A binder for this site on a Pseudomonas AraC family transcriptional regulator faced a mixed chemical problem. Aromatic rings lay next to lysine, arginine and glutamate side chains, so covering the greasy surface also meant accommodating charges of both signs. All structures and binding effects described here were computed, and none was observed experimentally.

Target sequence: MSDVDAVKTFKSSRGGGNPPPIVIVAPGSGAEQIMTIADPFTRLASSYERDRLSYWQERKAKEVMMEHLNCGIRISVVAKECFLSRSHFSRAFKKATGHSPRDWFQLARLTRAKELLEQTDFSISRVGLECGFADQPHFTKIFSRHFGMPPRKWRVKDVVVN

Starting minibinder, 88 residues: GPEEKFVVNAKNTDKLIRTVKELVDDDEEFEEIMELAFQVIDEGKATPRPGITIIRYKDRTIIEKRLKSGSTISVTITSDGKVIIIKR

Predicted starting complex, target first:
């Protein structure tokens, strides 16, 4: 026999007027919180939005891009991982993050480079290559434009400047 | 009917996504399950949704949905990073 002792509902905080979810609490289960939503009154209160990147799609896109910083990845491939066309993905990603996929990817590379400069003794050339930049002059130019100083100078900042 | 069970590491997001995609034909149902699963993986809890049962234990969270096909899918995410997917 199923041990369902209570059905509880709460009001949705969204402005859509959705019926409150029904929560089933299983006593003695050791659960901190049990939430269930029985659907006694479904409208297609759509959670599927056409021009928006869903939470899992944004998470997956960023994961895939982060995994390919050093070697690069075509945006069409990232879009395919989200089951979207390239054009749909690019628009939705910019809406979700404020950056085009290309710009976001370059920012990720620069952030990684900054971390490597701070946390390792890798040469400037090696840091650039680890982050997928073609050569040190190109890396230095892009890094300097973004951070306001070249990588070598960034590295010699120390705790005294704190 | 026969039960299909899969065990996936939460860090293996490719396997997780493909497994659920193979088990859930409807795009809207797939999206709902994926949203909640990754929310649990990232935050340890999930936002309530109509038609979905969420049971939260100290060491795991269970997401359960009766699919339009009539089958039931259960996705359990454990605190140690295991994802157990059952369709029955």
């Amino acid at each position: 026999m199923s041990d369902v002792d209570a059905v509880k509902t709460f009001k949705s905080s969204r402005g859509g007027g959705n019926p409150p979810p029904i929560v089933i609490v299983a006593p003695g289960s050791g659960a901190e919180q049990i939430m269930t939503i029985a659907d006694p009154f479904t409208r297609l209160a759509s959670s599927y939005e056409r021009d928006r990147l869903s939470y899992w799609q944004e998470r997956k896109a960023k994961e895939v891009m982060m995994e390919h910083l050093n070697c690069g990845i075509r945006i069409s491939v990232v879009a395919k991982e989200c089951f979207l066309s390239r054009s749909h993905f690019s628009r939705a990603f910019k809406k979700a993050t404020g950056h085009s996929p290309r710009d976001w990817f370059q920012l990720a590379r620069l952030t990684r480079a900054k971390e490597l400069l701070e946390q390792t003794d890798f040469s400037i050339s090696r840091v650039g290559l680890e982050c997928g930049f073609a050569d040190q002059p190109h890396f230095t130019k892009i890094f300097s434009r973004h951070f306001g100083m070249p990588p070598r100078k960034w590295r010699v900042k120390d705790v005294v400047v704190n | 009917g026969p039960e299909e069970k899969f065990v996936v590491n939460a860090k293996n997001t490719d396997k997780l996504i493909r497994t659920v995609k193979e088990l859930v034909d409807d795009d809207e149902e797939f999206e709902e399950i994926m949203e909640l699963a990754f929310q649990v993986i990232d935050e340890g809890k999930a936002t309530p949704r109509p038609g979905i049962t969420i049971i939260r234990y100290k060491d795991r969270t269970i997401i359960e949905k009766r699919l339009k096909s009539g089958s039931t899918i259960s996705v359990t995410i454990t605190s140690d990073g295991k994802v157990i997917i059952i369709k029955r």

The starting binder set its first two helices against the target's Tyr55, Trp56, Arg59, Lys60, Glu63 and Glu81, all in helices, and the loop residues Ser54 and Phe83. Each mutant was built on the best design so far and compared with it, and every mutation was in the binder.

## Glu35Asp

Glu35, in helix 2, hydrogen-bonded to the target's Ser54 and the backbone of Tyr55, and lay against both residues and Trp56. With aspartate there, predicted affinity increased greatly, and the mutation was kept.

The binder shifted, and Asp35 retained those hydrogen bonds while adding one to the backbone of target Trp56. Binder Tyr57 also met target Gly30. The shorter side chain probably placed the same charge more neatly against the backbone, with less flexibility to lose on binding.

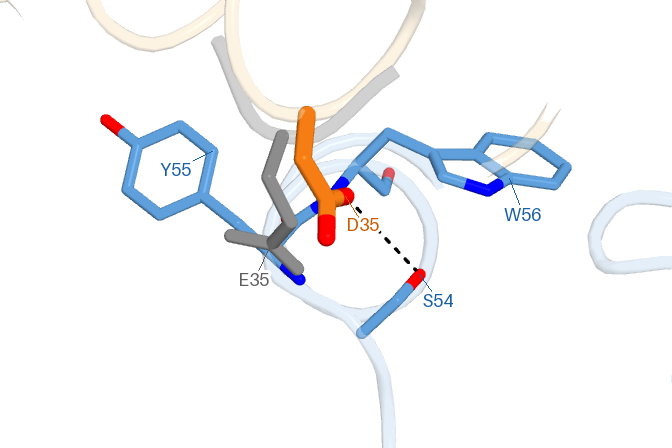
Glu35Asp with target Ser54, Tyr55 and Trp56, showing the old side chain in gray, the new one in orange and the target's residues in blue. Throughout, dashed lines are the polar contacts of just the one model drawn; the discussion ignores those that don't recur across predictions.

## Phe30Val/Glu31Asn

In helix 2, Phe30 rested on the target's Trp56 and Phe83, while Glu31 touched Trp56 and hydrogen-bonded to it and Ser54. Computed binding stayed about level, and the pair was not carried forward.

Val30 had no lasting target contact. Asn31 kept the hydrogen bond to Trp56, and both it and binder Asp35 leaned on Ser54. Either the ring was dispensable in this setting or the asparagine offset its loss.

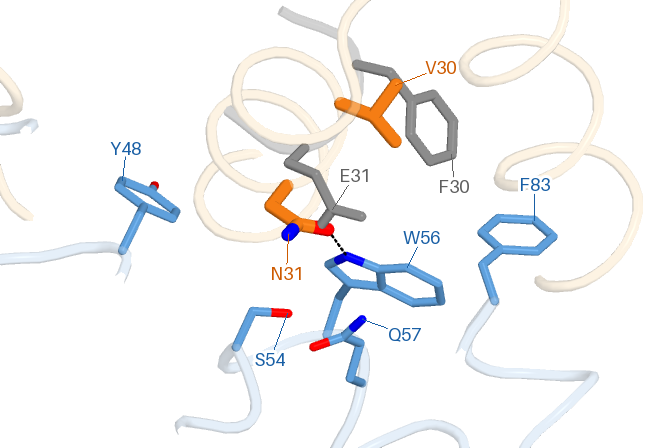
Phe30Val/Glu31Asn with target Tyr48, Ser54, Trp56, Gln57 and Phe83.

## Phe38Glu/Asp42Gly

Further along helix 2, Phe38 covered the target's Tyr55, Trp56 and Arg59, and Asp42 made a hydrogen bond to Tyr55 and a salt bridge with Arg59. This mutant came out far behind in the prediction.

It could not be placed reliably on the target. Putting a charge against aromatic rings, deleting a salt bridge and introducing a helix-loosening glycine could all have contributed, but their effects were not separable.

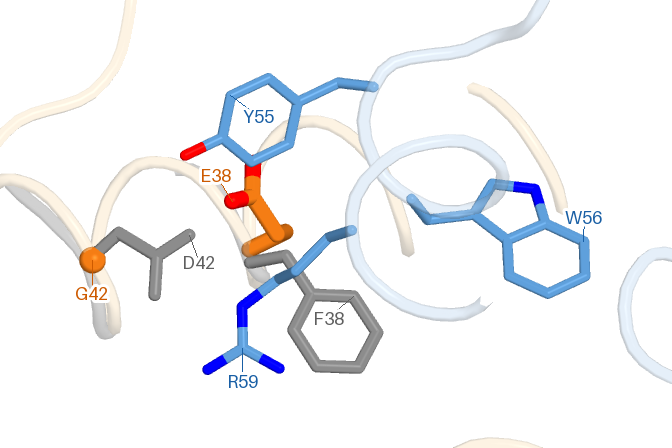
Phe38Glu/Asp42Gly laid onto the earlier design's pose, with target Tyr55, Trp56 and Arg59.

## Asp42Leu

This time Asp42, the polar partner of target Tyr55 and Arg59, was changed alone. Computed binding went down sharply.

Again, no trustworthy binding arrangement emerged. Leucine is branched much like aspartate and suits a helix, but its side chain can neither accept a hydrogen bond nor pair with arginine. That pointed to the carboxylate as the important feature.

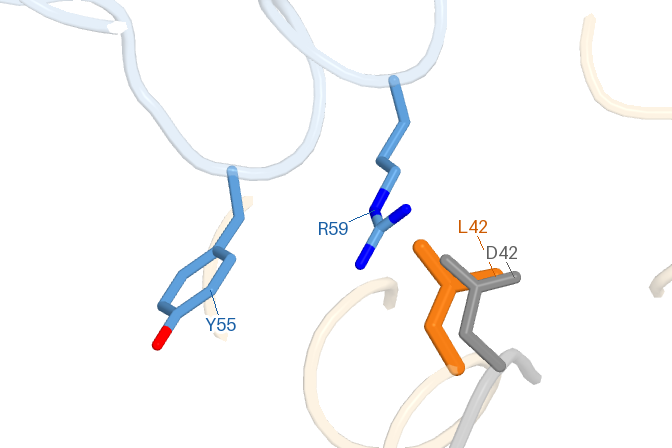
Asp42Leu beside target Tyr55 and Arg59.

## Thr13Gln

Thr13, in helix 1, hydrogen-bonded to the target's Lys60 and Glu63 and sat against the latter. The glutamine mutant was predicted to bind far more weakly.

Its position on the target was too uncertain to assign contacts. Glutamine can also form hydrogen bonds, so the likely problem was geometry: its amide sits much further from the backbone than threonine's hydroxyl.

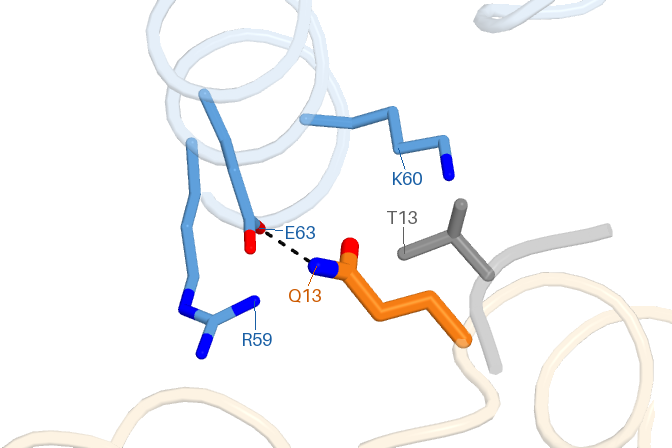
Thr13Gln with target Arg59, Lys60 and Glu63.

## Glu31His

Glu31, hydrogen-bonded to target Ser54 and Trp56, was next replaced on its own. Histidine came out ahead in the prediction and joined Asp35 in the best design so far.

His31 kept the hydrogen bond to Trp56 and nestled against the target's Tyr48, Trp56 and Gln57. The binder moved, and its loop residues Pro48 and Pro50 left the target's Met35 and Ile37 patch. The ring's broader packing may have outweighed those losses.

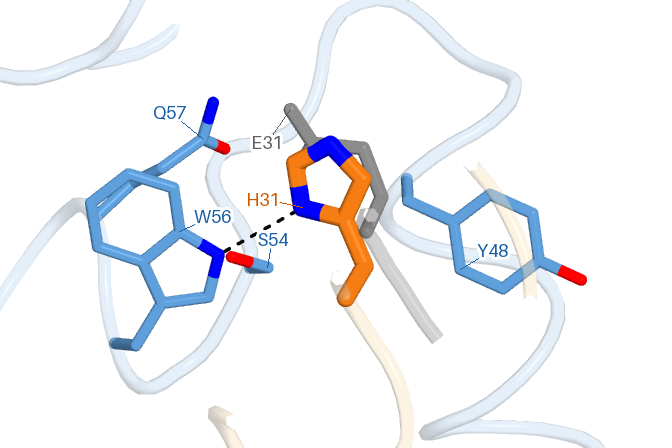
Glu31His among target Tyr48, Ser54, Trp56 and Gln57.

## Ile17Val/Asp35Asn

Ile17, in helix 1, contacted the target's Trp56, Lys60 and Phe83, while Asp35 bonded to Ser54 and the backbone of Tyr55 and Trp56. Predicted affinity decreased with the two mutations.

In a shifted complex, Val17 still touched the rings but no longer reached Lys60. Asn35 held the backbone hydrogen bonds and lost the one to Ser54. Reduced packing, the missing negative charge or both could have been responsible.

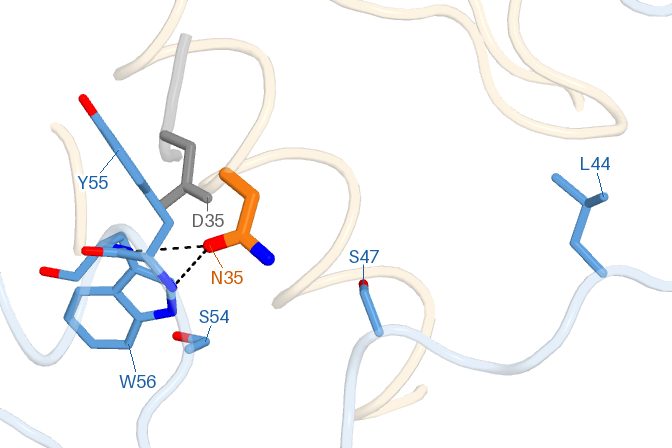
Asp35Asn with target Leu44, Ser47, Ser54, Tyr55 and Trp56.

## Phe30Val

Phe30, lying on target Trp56 and Phe83, was now mutated alone, with histidine as its neighbor at position 31. The change was computed to be strongly unfavorable.

Val30 again found no stable partner. The binder repositioned, its Thr13 lost packing against target Glu63, and its Asp35 lost the bond to target Ser54, although its Tyr57 picked up target Ala31. Since valine had been tolerated alongside Asn31, the cost of removing the ring apparently depended on the neighboring residue and how the binder sat.

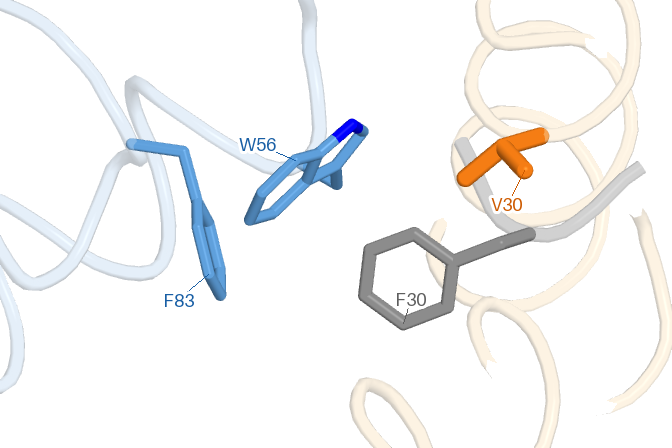
Phe30Val beside target Trp56 and Phe83.

## Asp14Thr/His31Asn

Asp14, in helix 1, formed a salt bridge with target Lys60 but also lay near the negative charge of target Glu81. His31 touched the target's Tyr48, Trp56 and Gln57. Computed binding went up, and both mutations were carried forward.

The binder settled differently, with Thr14 hydrogen-bonded to Lys60 and Asn31 retaining only the hydrogen bond to Trp56. A neutral hydroxyl plausibly satisfied the lysine without repelling Glu81, though neither mutation was isolated to establish its share.

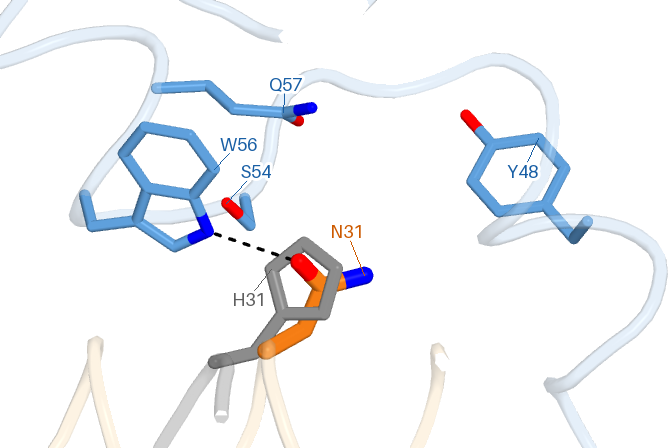
His31Asn with target Tyr48, Ser54, Trp56 and Gln57.

## Lys21Arg/Arg49His

Lys21, in helix 1, leaned on target Phe83, whereas the binder's loop residue Arg49 had no persistent target contact. Predicted affinity was essentially unchanged, so neither mutation was kept.

Arg21 also lay on Phe83, and His49 remained unengaged. Either long basic side chain at position 21 seemed able to offer the ring a similar surface.

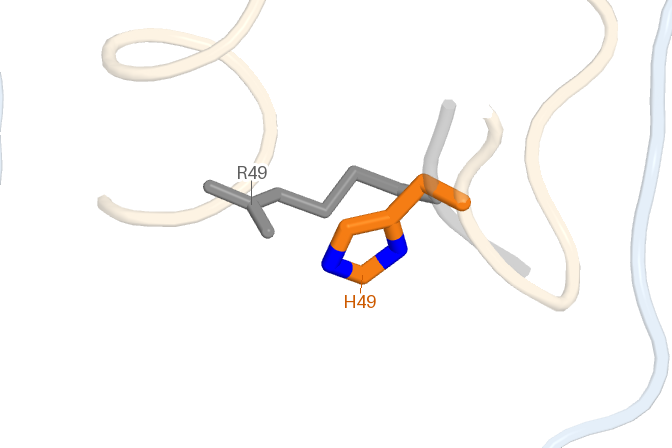
Arg49His, with no target residue near enough to be drawn.

## Thr14Met

Thr14, which supplied a hydrogen bond to target Lys60, was exchanged for methionine. The mutant was predicted to bind much more weakly.

Met14 only grazed the target's Lys60 and Glu81, and a new contact between binder Pro50 and target Ile37 did not compensate. Aspartate and threonine had both offered the lysine an oxygen, which suggested that this charged spot needed a polar partner.

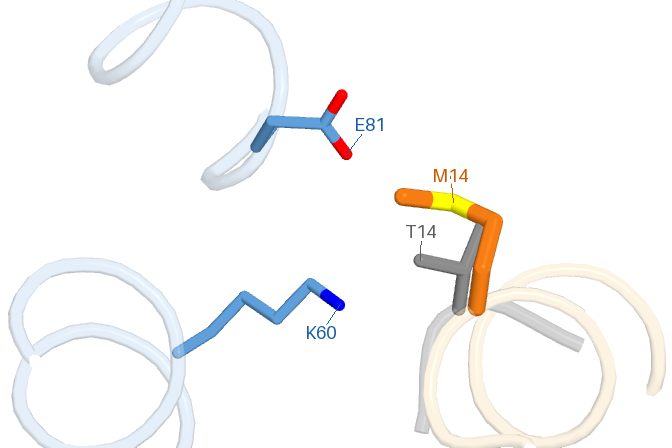
Thr14Met with target Lys60 and Glu81.

## Pro50Tyr

Pro50 sat in a binder loop with no regular partner on the target. Tyrosine came out about even in the prediction and was not adopted.

Tyr50 spread across the target's Ile37, Ala38, Asp39 and Pro40. The contacts did not explain why this added packing brought no benefit.

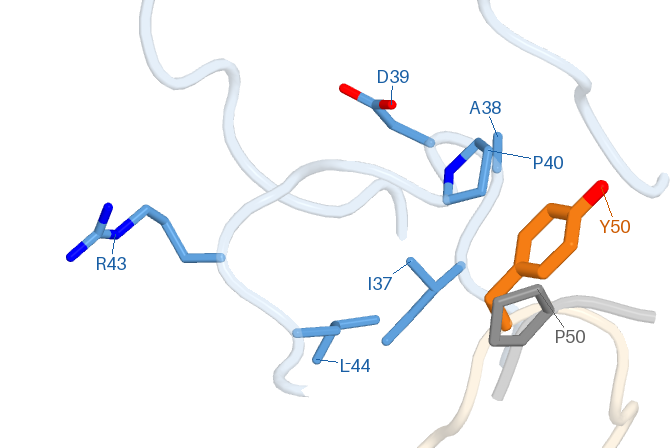
Pro50Tyr near target Ile37, Ala38, Asp39, Pro40, Arg43 and Leu44.

## Arg49Ile

Arg49, in the same loop, likewise had no firm hold on the target. Computed binding hardly moved with isoleucine, and arginine stayed.

Ile49 just brushed target Ile37, while binder Pro50 and Ile54 gained contacts with target Ile37 and Met35, respectively. With histidine also tolerated earlier, position 49 appeared to contribute little.

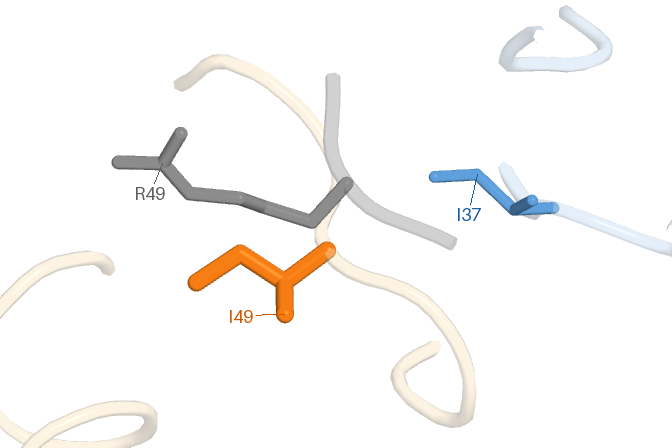
Arg49Ile beside target Ile37.

## Ile54Leu

The binder's Ile54, in strand 2, made no consistent contact with the target. The swap to leucine was computed to be roughly neutral and was left out.

Leu54 rested against target Met35 and formed a backbone-to-backbone hydrogen bond with it, while binder Pro50 reached target Ile37. Such a bond replaces bonds to water, which may have limited its net value.

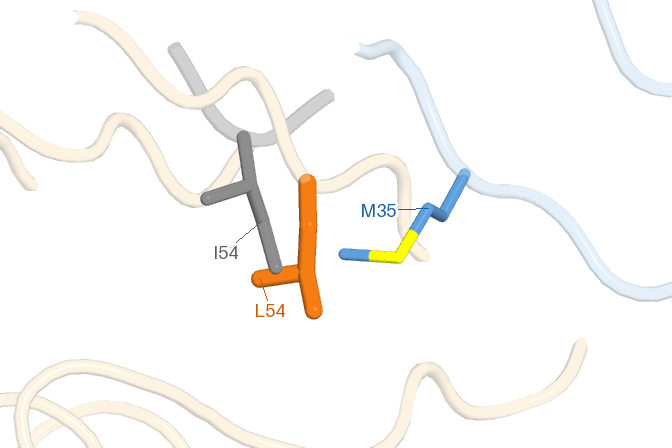
Ile54Leu beside target Met35.

## Tyr57Phe

Binder Tyr57, also in strand 2, had no stable target contact in the best design so far. Removing its hydroxyl left predicted affinity about the same, and tyrosine was retained.

Phe57 lay against the target's Gly30 and Ala31, and binder Pro50 touched target Thr42. These outlying contacts again seemed to count for little.

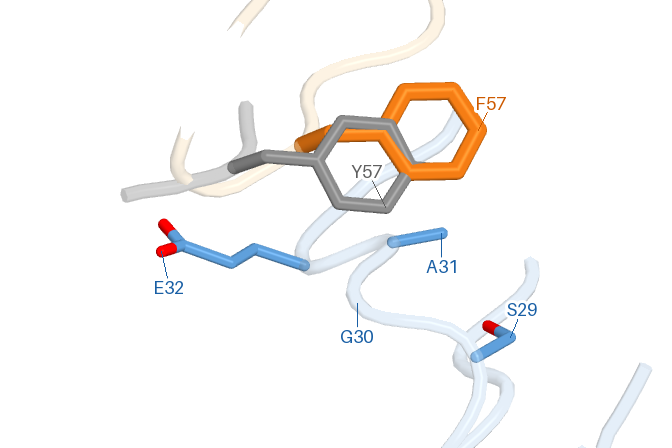
Tyr57Phe with target Ser29, Gly30, Ala31 and Glu32.

## Lys21Arg/Ile41Lys

Lys21 rested on target Phe83, and Ile41, in helix 2, only skimmed target Arg59. The double mutant was predicted to bind about as tightly as the best design so far and did not replace it.

Arg21 preserved the Phe83 contact, while Lys41 found no lasting partner. Binder Asp42 lost its packing against Arg59, and binder Pro50 and Arg56 met target Leu44 and Gln33, respectively. These changes were presumably minor or cancelled out.

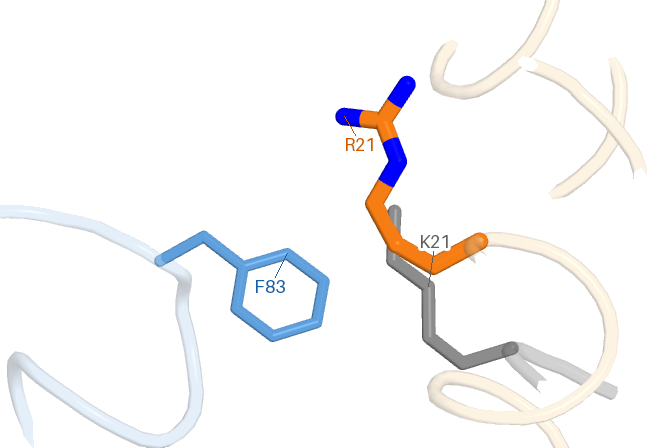
Lys21Arg beside target Phe83.

## Phe38Ala

Phe38, spanning the target's Tyr55, Trp56 and Arg59 from helix 2, was cut back to a methyl group. Predicted affinity decreased, so phenylalanine remained.

Ala38 still touched Tyr55 and Trp56 but fell short of Arg59. Elsewhere, binder Pro48 and Ile54 picked up target Pro21 and Met35, respectively. The full ring probably buried surface that alanine could not cover.

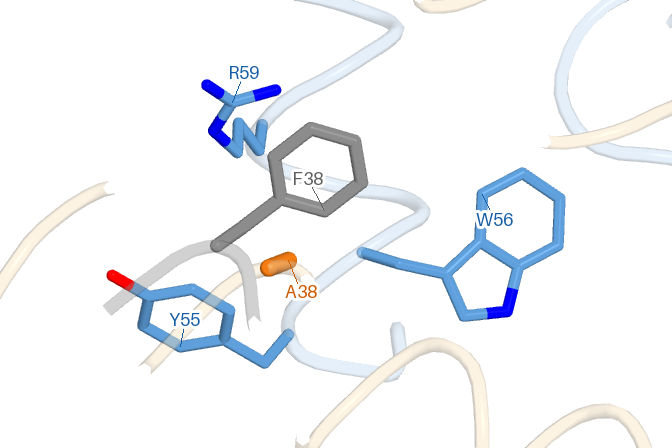
Phe38Ala with target Tyr55, Trp56 and Arg59.

## What the predictions favored

The best design overall was the Asp14Thr/His31Asn mutant. It differed from the starting binder by Asp14Thr/Glu31Asn/Glu35Asp and came out far ahead of it in the prediction, with a confidently modelled interface.

Final sequence: GPEEKFVVNAKNTTKLIRTVKELVDDDEEFNEIMDLAFQVIDEGKATPRPGITIIRYKDRTIIEKRLKSGSTISVTITSDGKVIIIKR

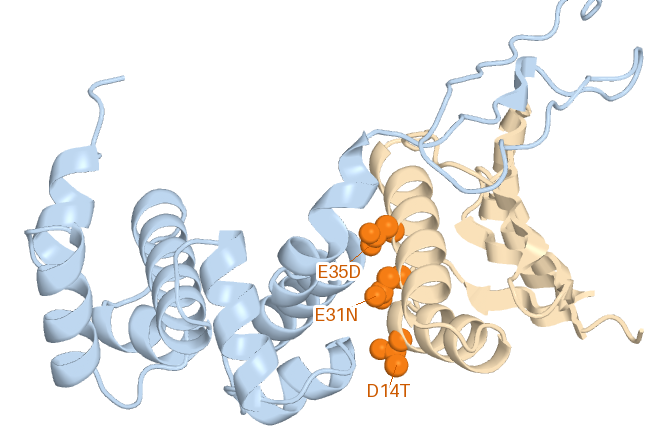
The whole final complex, with the target in pale blue, the binder in pale orange and the side chains that differ from the start as orange spheres.

The predictions favored a hydrophobic cradle for target Trp56, built from binder Ile17, Phe30, Met34 and Phe38. Binder Ile17, Lys21 and Phe30 also covered target Phe83, while Phe38 and Gln39 lay on target Tyr55. Large rings were the safer choice at positions 30 and 38, although valine at 30 was tolerated when it arrived with Asn31.

Around that core, they favored short polar side chains. Aspartate at 35 engaged the backbone of target Tyr55 and Trp56, and aspartate at 42 paired with target Tyr55 and Arg59. Threonines at 13 and 14 served target Lys60, with Thr13 also reaching target Glu63. Position 31 accommodated histidine or asparagine as a hydrogen-bond partner for target Trp56.

The predictions argued against lengthening the side chain at 13 or 35 and against hydrophobic replacements at 14 or 42. Less certainly, they discouraged an acid near target Glu81 or at binder position 38. Extra contacts from the binder's loop and second strand left computed binding about where it was, so the two helices appeared to carry the interface.